User: The target is sporulation protein YqfC from Eubacteriales.

Target sequence: MKKKKLQEVKSTVSEMFDLPKEITLNMPKMNLIGNSQMMVENHRGIIEYTPDLIRVNSTTGVIRVRGNQLNLRNIAADDIMINGDIKSIEFI

Starting antibody Fv, numbered sequentially along its heavy (H:) and light (L:) chains: VH: EVQLVESGGGLVQPGGSLRLSCAASGFTLSSYLVHWVRQAPGKGLEWVASILTLLDYTSYADSVKGRFTISADTSKNTAYLQMNSLRAEDTAVYYCARGKSSGNKITFRASFYYWGQGTLVTVSS VL: DIQMTQSPSSLSASVGDRVTITCRASQSDVFGPLAWYQQKPGKAPKLLIYSDDKLQSGVPSRFSGSRSGTDFTLTISSLQPEDFATYYCQQSSYQQEYTFGQGTKVELK

Co-folded model of the target and the binder:
Amino acid sequence: MKKKKLQEVKSTVSEMFDLPKEITLNMPKMNLIGNSQMMVENHRGIIEYTPDLIRVNSTTGVIRVRGNQLNLRNIAADDIMINGDIKSIEFI
Amino acid sequence: EVQLVESGGGLVQPGGSLRLSCAASGFTLSSYLVHWVRQAPGKGLEWVASILTLLDYTSYADSVKGRFTISADTSKNTAYLQMNSLRAEDTAVYYCARGKSSGNKITFRASFYYWGQGTLVTVSS
Amino acid sequence: DIQMTQSPSSLSASVGDRVTITCRASQSDVFGPLAWYQQKPGKAPKLLIYSDDKLQSGVPSRFSGSRSGTDFTLTISSLQPEDFATYYCQQSSYQQEYTFGQGTKVELK
């Protein structure tokens, strides 16, 4: 992620984003491109899939993605890509 | 009735290759996770690989990554395990398995209810 | 990686005995539900218990499963002659893996 140039805002935002690596190595990392594509890194296993609902396990709990025409595929051992019309993301 | 029938086992030399087949009946293979589980003689069970063709999903145990490839031919309702660069420690009975699952949802937290009879692979000089 | 450590590796018991087999997960969080299997020589494994404590249909009620944290237990309340076999625990889909314990052989004393 590119660092911000605003001095006060950059410092505050940087502190909020700069979690210790020991914590972030085990946490799920999610990246959204609009409401159509979601990458989930460091998940702890896919629980279930339907075209309307995907549940993924993680160290912080279950990630529940609701939507329409959802699909998923593995990108790497612990990384998946979810595509479709994403309506909600819940942490259970 | 759900059935899984493995075939293709045999004797092969180290460094060789072998392809196993798992013929499925009583269900549409493409809509279910199908697994390979092996058991070395006198040893315990070890999961090897899984496939779900609906989503182009595959997963592999670390011990076989890069050497084994799981695939399927949905027109034949059959899964395959292509085993390359075989080693003595790959000697095992190879089972094909599937969970019980129901409805239109795919569950990845599987308990293996359906098993084939197994096919023996022996890797020996 | 989650590891499933089963104990004991083997035991000798008599018909009518209460038998307890333990399986421990190496991590206390983020693991899948546990299953138990019975396997007899030359046969494929048979599912006994799924989702930690659910009895698979057609399995006798003398079999039960329980969980306390990372410790899982299979209990046979009154061992029968057909119960002499090897038993495996299995966790499902943790980190896209399925992991079995190393097995417990139950033998006739």

Advisor: Every structure and change in binding described here is computed, not measured.

User: The first design is H:T107R + L:Q96W. H:Thr107 in CDR-H3 grazes the target's Ile47 and Glu48, while L:Gln96 in CDR-L3 rests against His43 and hydrogen-bonds to the Ala77 backbone. Is this a predicted upgrade over the starting design?

Advisor: No, it's a large predicted downgrade, and the antibody can no longer be placed reliably. Both new side chains are bulkier and may crowd the interface, but their effects can't be separated.

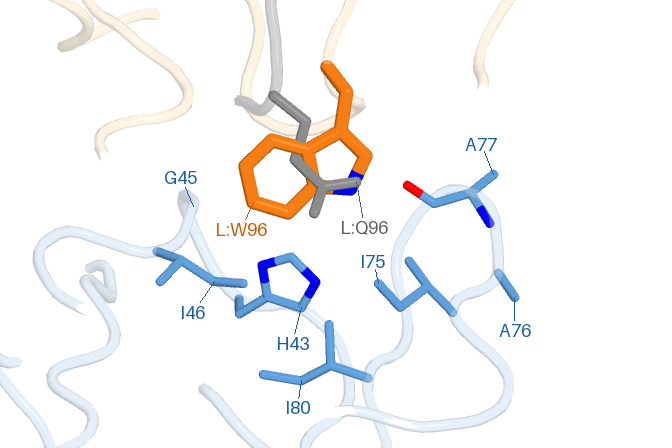
L:Q96W near the target's His43, Ile46 and Ala77, with the old side chain gray, the new one orange and target residues blue. These views use one predicted model apiece and draw its polar contacts as dashes; the text goes by what most predictions agree on, which may be fewer bonds.

User: In CDR-H2, H:Leu55 lies against the target's Tyr49 and Leu72, and H:Tyr57 against Asn74. After H:L55F + H:Y57R, is binding predicted to be more or less avid?

Advisor: Far less avid, it seems, with no dependable binding position. Phenylalanine may fit the leucine's hydrophobic spot poorly, and arginine replaces a flat ring with a flexible, charged chain. Either could contribute.

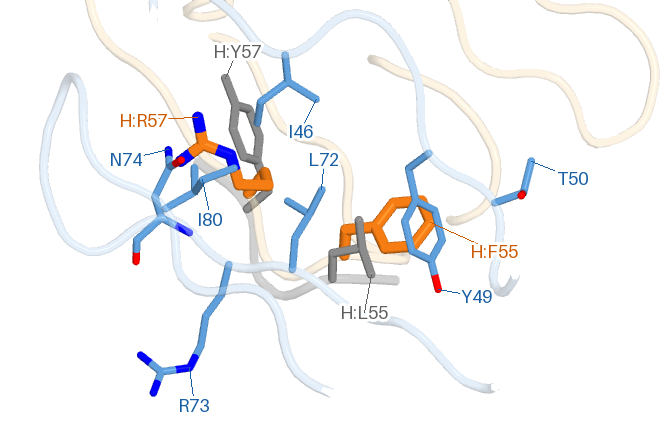
H:L55F + H:Y57R laid onto the earlier design's pose, near the target's Tyr49, Leu72 and Asn74.

User: H:Lys105 in CDR-H3 forms a salt bridge with the target's Glu48, and L:Gln96 meets His43 and Ala77. Classify H:K105R + L:Q96M by predicted affinity: enhancing, reducing or neutral.

Advisor: Strongly affinity-reducing in the prediction, which leaves the complex's arrangement uncertain. Arginine keeps the charge but changes its geometry, while methionine gives up glutamine's hydrogen-bonding amide. The pair doesn't reveal which matters.

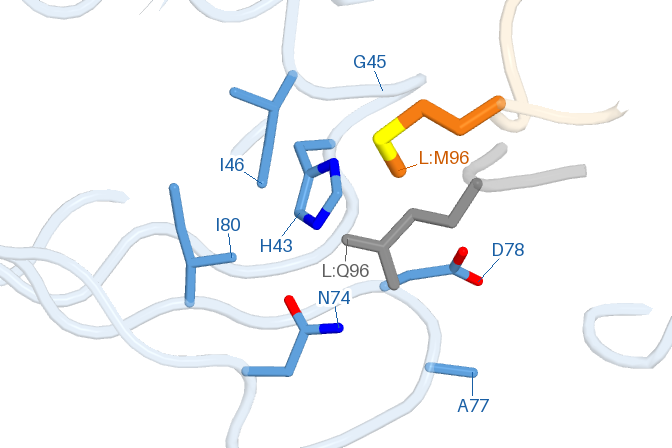
L:Q96M near the target's His43, Asn74 and Ala77.

User: H:L55Y + H:T58V changes the leucine touching the target's Tyr49 and Leu72, and a CDR-H2 threonine with a backbone hydrogen bond to Asn74. Is it an expected upgrade over the running best?

Advisor: No, it's expected to be a steep downgrade, and no trustworthy docking emerges. Valine could in principle keep a backbone bond, so the larger ring at H:55 is a suspect, though losing threonine's hydroxyl may also count.

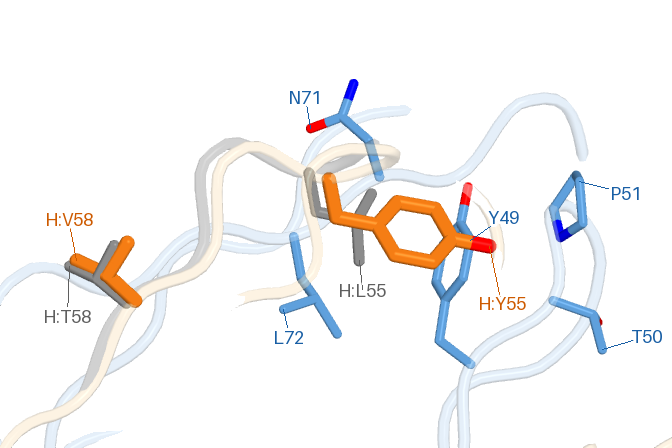
H:L55Y + H:T58V laid onto the earlier design's pose, near the target's Tyr49, Asn71 and Leu72.

User: In CDR-H3, H:Ile106 touches the target's Tyr49 and H:Phe108 touches Ile46 and Ile47. They also bond backbone to backbone with Tyr49 and Ile47, respectively. Does H:I106Q + H:F108W bind more or less avidly in the model?

Advisor: Much less avidly, it seems, without a settled placement. The original bonds suggest that CDR-H3 pairs with a target strand like an extra sheet edge. A polar glutamine, a larger tryptophan or both may disturb the hydrophobic fit supporting that pairing.

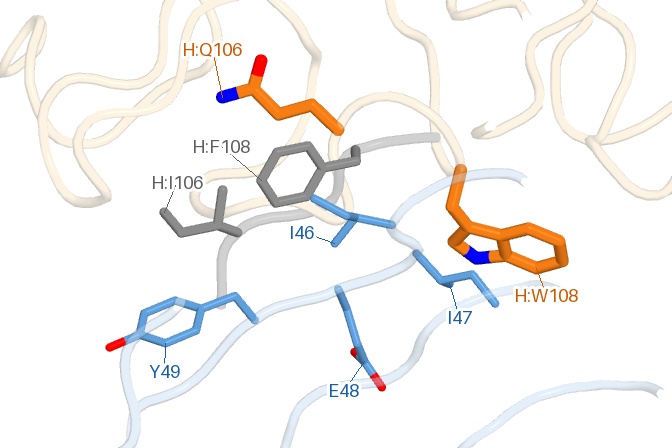
H:I106Q + H:F108W laid onto the earlier design's pose, beside the target's Ile46, Ile47, Glu48 and Tyr49.

User: H:Tyr57 leans on the target's Asn74, and H:Thr107 brushes Ile47 and Glu48. How would you classify the predicted affinity effect of H:Y57T + H:T107M?

Advisor: Heavily affinity-reducing, with no credible bound arrangement predicted. Threonine offers less surface than tyrosine, and methionine lacks the beta branching that favors an extended strand. Both explanations remain guesses.

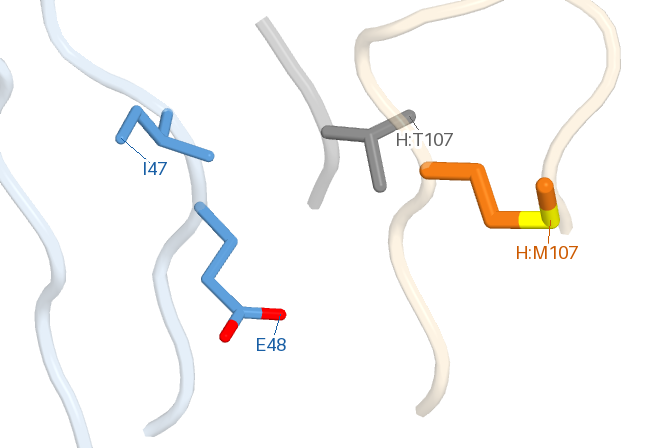
H:T107M laid onto the earlier design's pose, near the target's Ile47 and Glu48.

User: Take H:L55F alone, replacing the leucine against the target's Tyr49 and Leu72. Is that a predicted upgrade over the running best?

Advisor: No, it's a major predicted downgrade, and the binding position is again unresolved. This edit is enough by itself to unsettle the starting design, which suggests that shape matters here as well as hydrophobicity.

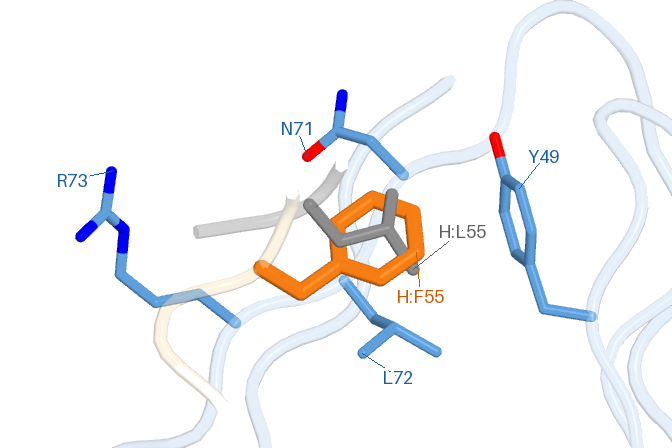
H:L55F near the target's Tyr49, Asn71 and Leu72.

User: H:Ser30 in CDR-H1 has no lasting target contact, and L:Gln95 in CDR-L3 bonds backbone to backbone with the target's Arg44. After H:S30R + L:Q95R, is modelled binding more or less avid?

Advisor: More avid, it seems, so this becomes the running best. L:Arg95 keeps the backbone bond, lies against Arg44 and adds a salt bridge to the target's Asp78, while L:Val30 loses touch with Arg44. The bridge plausibly outweighs having two positive charges close together. H:Arg30 still makes no steady contact, but neither edit is tested alone.

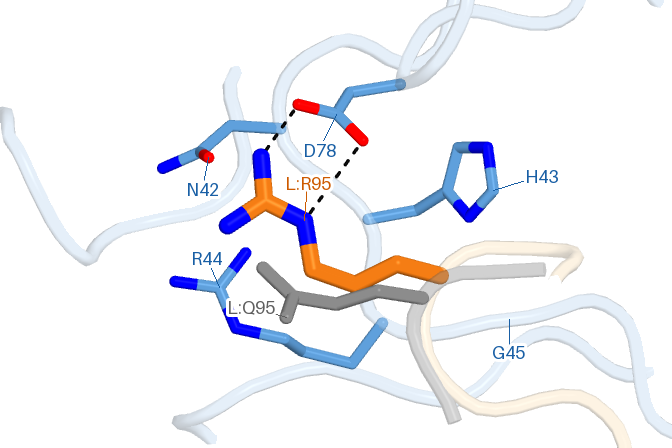
L:Q95R near the target's His43, Arg44 and Asp78.

User: On that new running best, H:Ser59 in CDR-H2 skims the target's Asn74, and L:Tyr94 in CDR-L3 rests on Arg44. Is H:S59T + L:Y94L predicted to be affinity-enhancing, affinity-reducing or neutral?

Advisor: Affinity-reducing, by the prediction. H:Thr59 has no steady contact, and L:Leu94 still touches Arg44. L:Arg95 loses its backbone bond to Arg44, and L:Gln96 trades contact with His43 for Gly45. An aromatic ring may suit arginine's flat, charged end better than leucine does, although the serine edit could share responsibility.

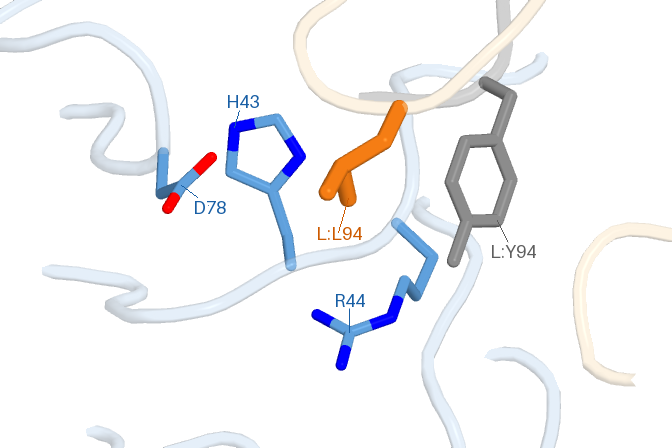
L:Y94L near the target's His43, Arg44 and Asp78.

User: H:Lys105 touches the target's Glu48 and Thr50 and salt-bridges to Glu48, while H:Arg109, also in CDR-H3, lies against Ile47. Is H:K105Y + H:R109V a computed upgrade?

Advisor: No, it's a large computed downgrade, with no reliable placement. Tyrosine cannot make the salt bridge, which is a plausible cause, but valine's part is unknown.

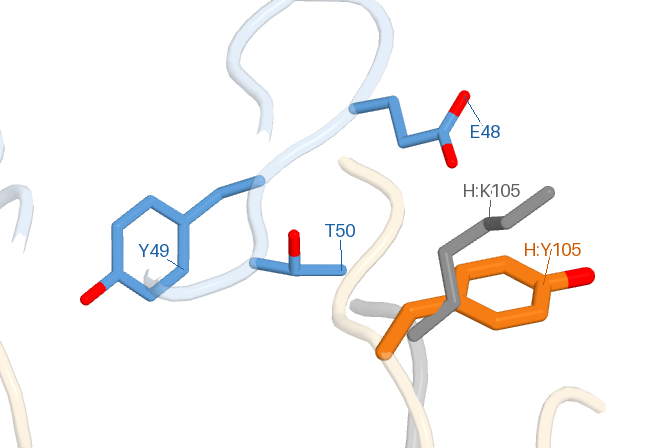
H:K105Y near the target's Glu48, Tyr49 and Thr50.

User: H:R109N changes only that arginine beside the target's Ile47. Is the antibody expected to bind more or less avidly?

Advisor: More avidly, it seems, and the edit joins the running best. H:Asn109 still touches Ile47. Elsewhere, L:Asp29 gains contact with the target's Arg44, H:Leu55 loses Leu72, and L:Arg95 loses its backbone bond to Arg44. A compact, neutral side chain may let the loops settle differently, but the contacts don't clearly explain the gain.

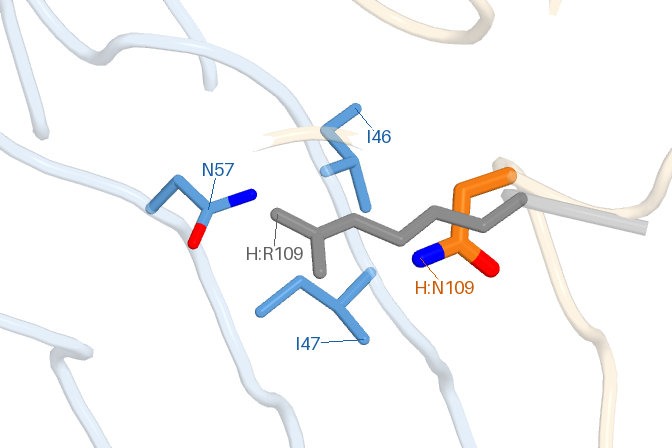
H:R109N near the target's Ile46, Ile47 and Asn57.

User: In this running best, L:Phe31 of CDR-L1 covers the target's Arg44, Asn57, Ser58 and Thr59. Classify L:F31N by its predicted effect on affinity.

Advisor: Sharply affinity-reducing, as predicted here. L:Asn31 holds no steady contact, and H:Asn109 also loses Ile47. Although this target patch is polar, it seems to need a broad ring lying across it, a span that asparagine cannot cover.

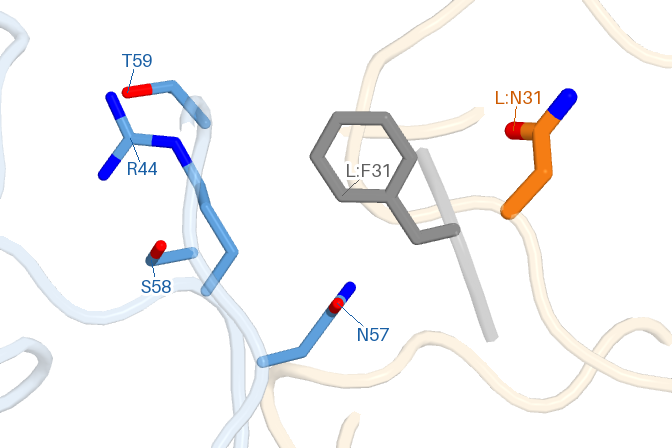
L:F31N near the target's Arg44, Asn57, Ser58 and Thr59.

User: In CDR-H2, H:Leu54 just reaches the target's Tyr49, and H:Leu55 sits against it. Is H:L54E + H:L55G a predicted upgrade over the running best?

Advisor: No, it's a severe predicted downgrade. H:Glu54 only grazes Tyr49 and Pro51, and H:Gly55 gains a backbone bond to Leu72 but leaves Tyr49. L:Gln96 picks up the target's Ile80, while L:Arg95 stops resting on Arg44. The new bond probably can't repay the lost hydrophobic cover, though the added charge may hurt too.

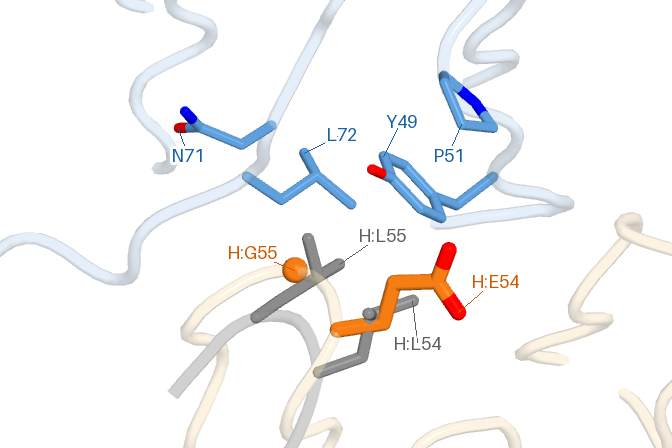
H:L54E + H:L55G near the target's Tyr49, Pro51 and Leu72.

User: Now apply H:L55F to the current running best, where the leucine touches the target's Tyr49. Is predicted binding more or less avid?

Advisor: Less avid, it seems, though the drop is smaller than in the starting design. H:Phe55 reaches Tyr49, Asn71 and Leu72, yet those extra contacts bring no benefit. The rigid ring may fit less comfortably than leucine, but the contacts alone don't show why.

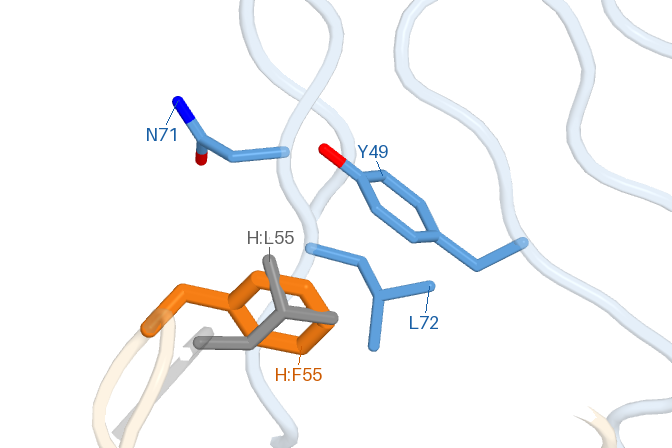
H:L55F beside the target's Tyr49, Asn71 and Leu72.

User: H:L55F + L:Q96T replaces that same leucine on Tyr49, plus a glutamine that now hydrogen-bonds to the target's His43 and Asn74 and touches Ile46. What is its predicted affinity class?

Advisor: Strongly affinity-reducing in the model. H:Phe55 again meets Tyr49, Asn71 and Leu72, but L:Thr96 only brushes His43, Asn74 and Ala77. The antibody shifts, and L:Arg95 no longer lies against Arg44. The drop exceeds that for H:L55F alone, suggesting that threonine is too short to keep glutamine's hydrogen bonds.

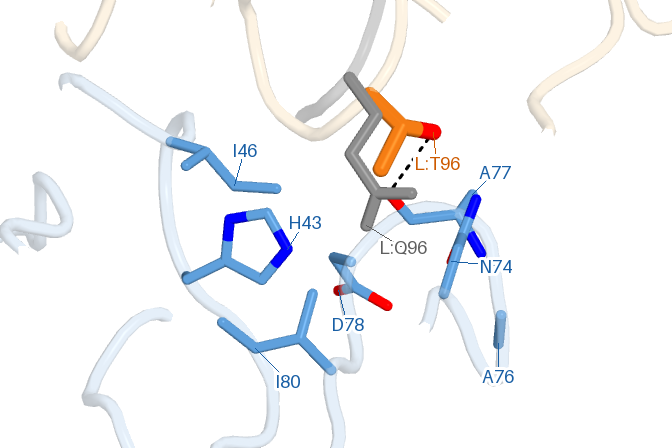
L:Q96T near the target's His43, Ile46, Asn74 and Ala77.

User: Which design is best overall?

Advisor: The one carrying H:S30R + H:R109N + L:Q95R. It is predicted to bind far better than the start, with moderate confidence in the modelled interface.

Its sequence is: VH: EVQLVESGGGLVQPGGSLRLSCAASGFTLRSYLVHWVRQAPGKGLEWVASILTLLDYTSYADSVKGRFTISADTSKNTAYLQMNSLRAEDTAVYYCARGKSSGNKITFNASFYYWGQGTLVTVSS VL: DIQMTQSPSSLSASVGDRVTITCRASQSDVFGPLAWYQQKPGKAPKLLIYSDDKLQSGVPSRFSGSRSGTDFTLTISSLQPEDFATYYCQQSSYRQEYTFGQGTKVELK

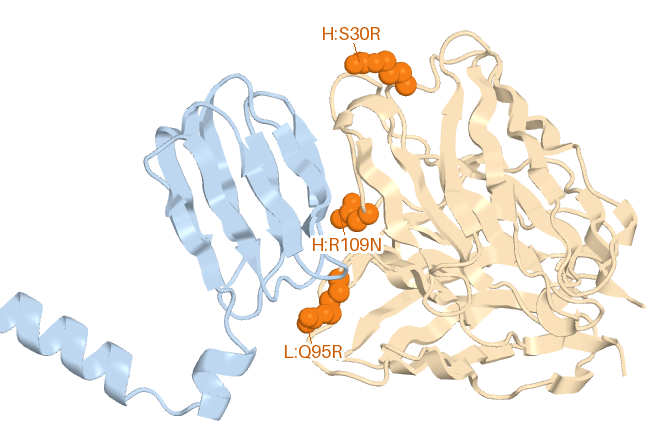
The whole final complex, with the target pale blue, the binder pale orange and side chains that differ from the start as orange spheres.

User: What does this target want from a binder?

Advisor: The predictions favor a CDR-H3 that pairs with the backbone of the target's Ile47 and Tyr49, with hydrophobic H:Ile106 and H:Phe108 alongside and H:Lys105 bridging to Glu48. At H:109, small, neutral asparagine is preferred over arginine. In CDR-H2, they favor medium-sized, aliphatic H:Leu55 against Tyr49, with H:Tyr57 and the H:Thr58 backbone bond holding Asn74.

On the light chain, they favor surrounding the target's Arg44 with aromatic L:Phe31 and L:Tyr94 and acidic L:Asp29, which forms a salt bridge to it. Positively charged L:Arg95 reaches Asp78, and the long, polar L:Gln96 hydrogen-bonds to His43 and Asn74.

The clearest things to avoid, by these predictions, are phenylalanine at H:55, trading the L:31 ring for asparagine, and shortening L:96 to threonine. Changes at H:57, H:58, H:105 through H:108 and L:94 also fare poorly, but only in pairs, so those individual preferences are less certain.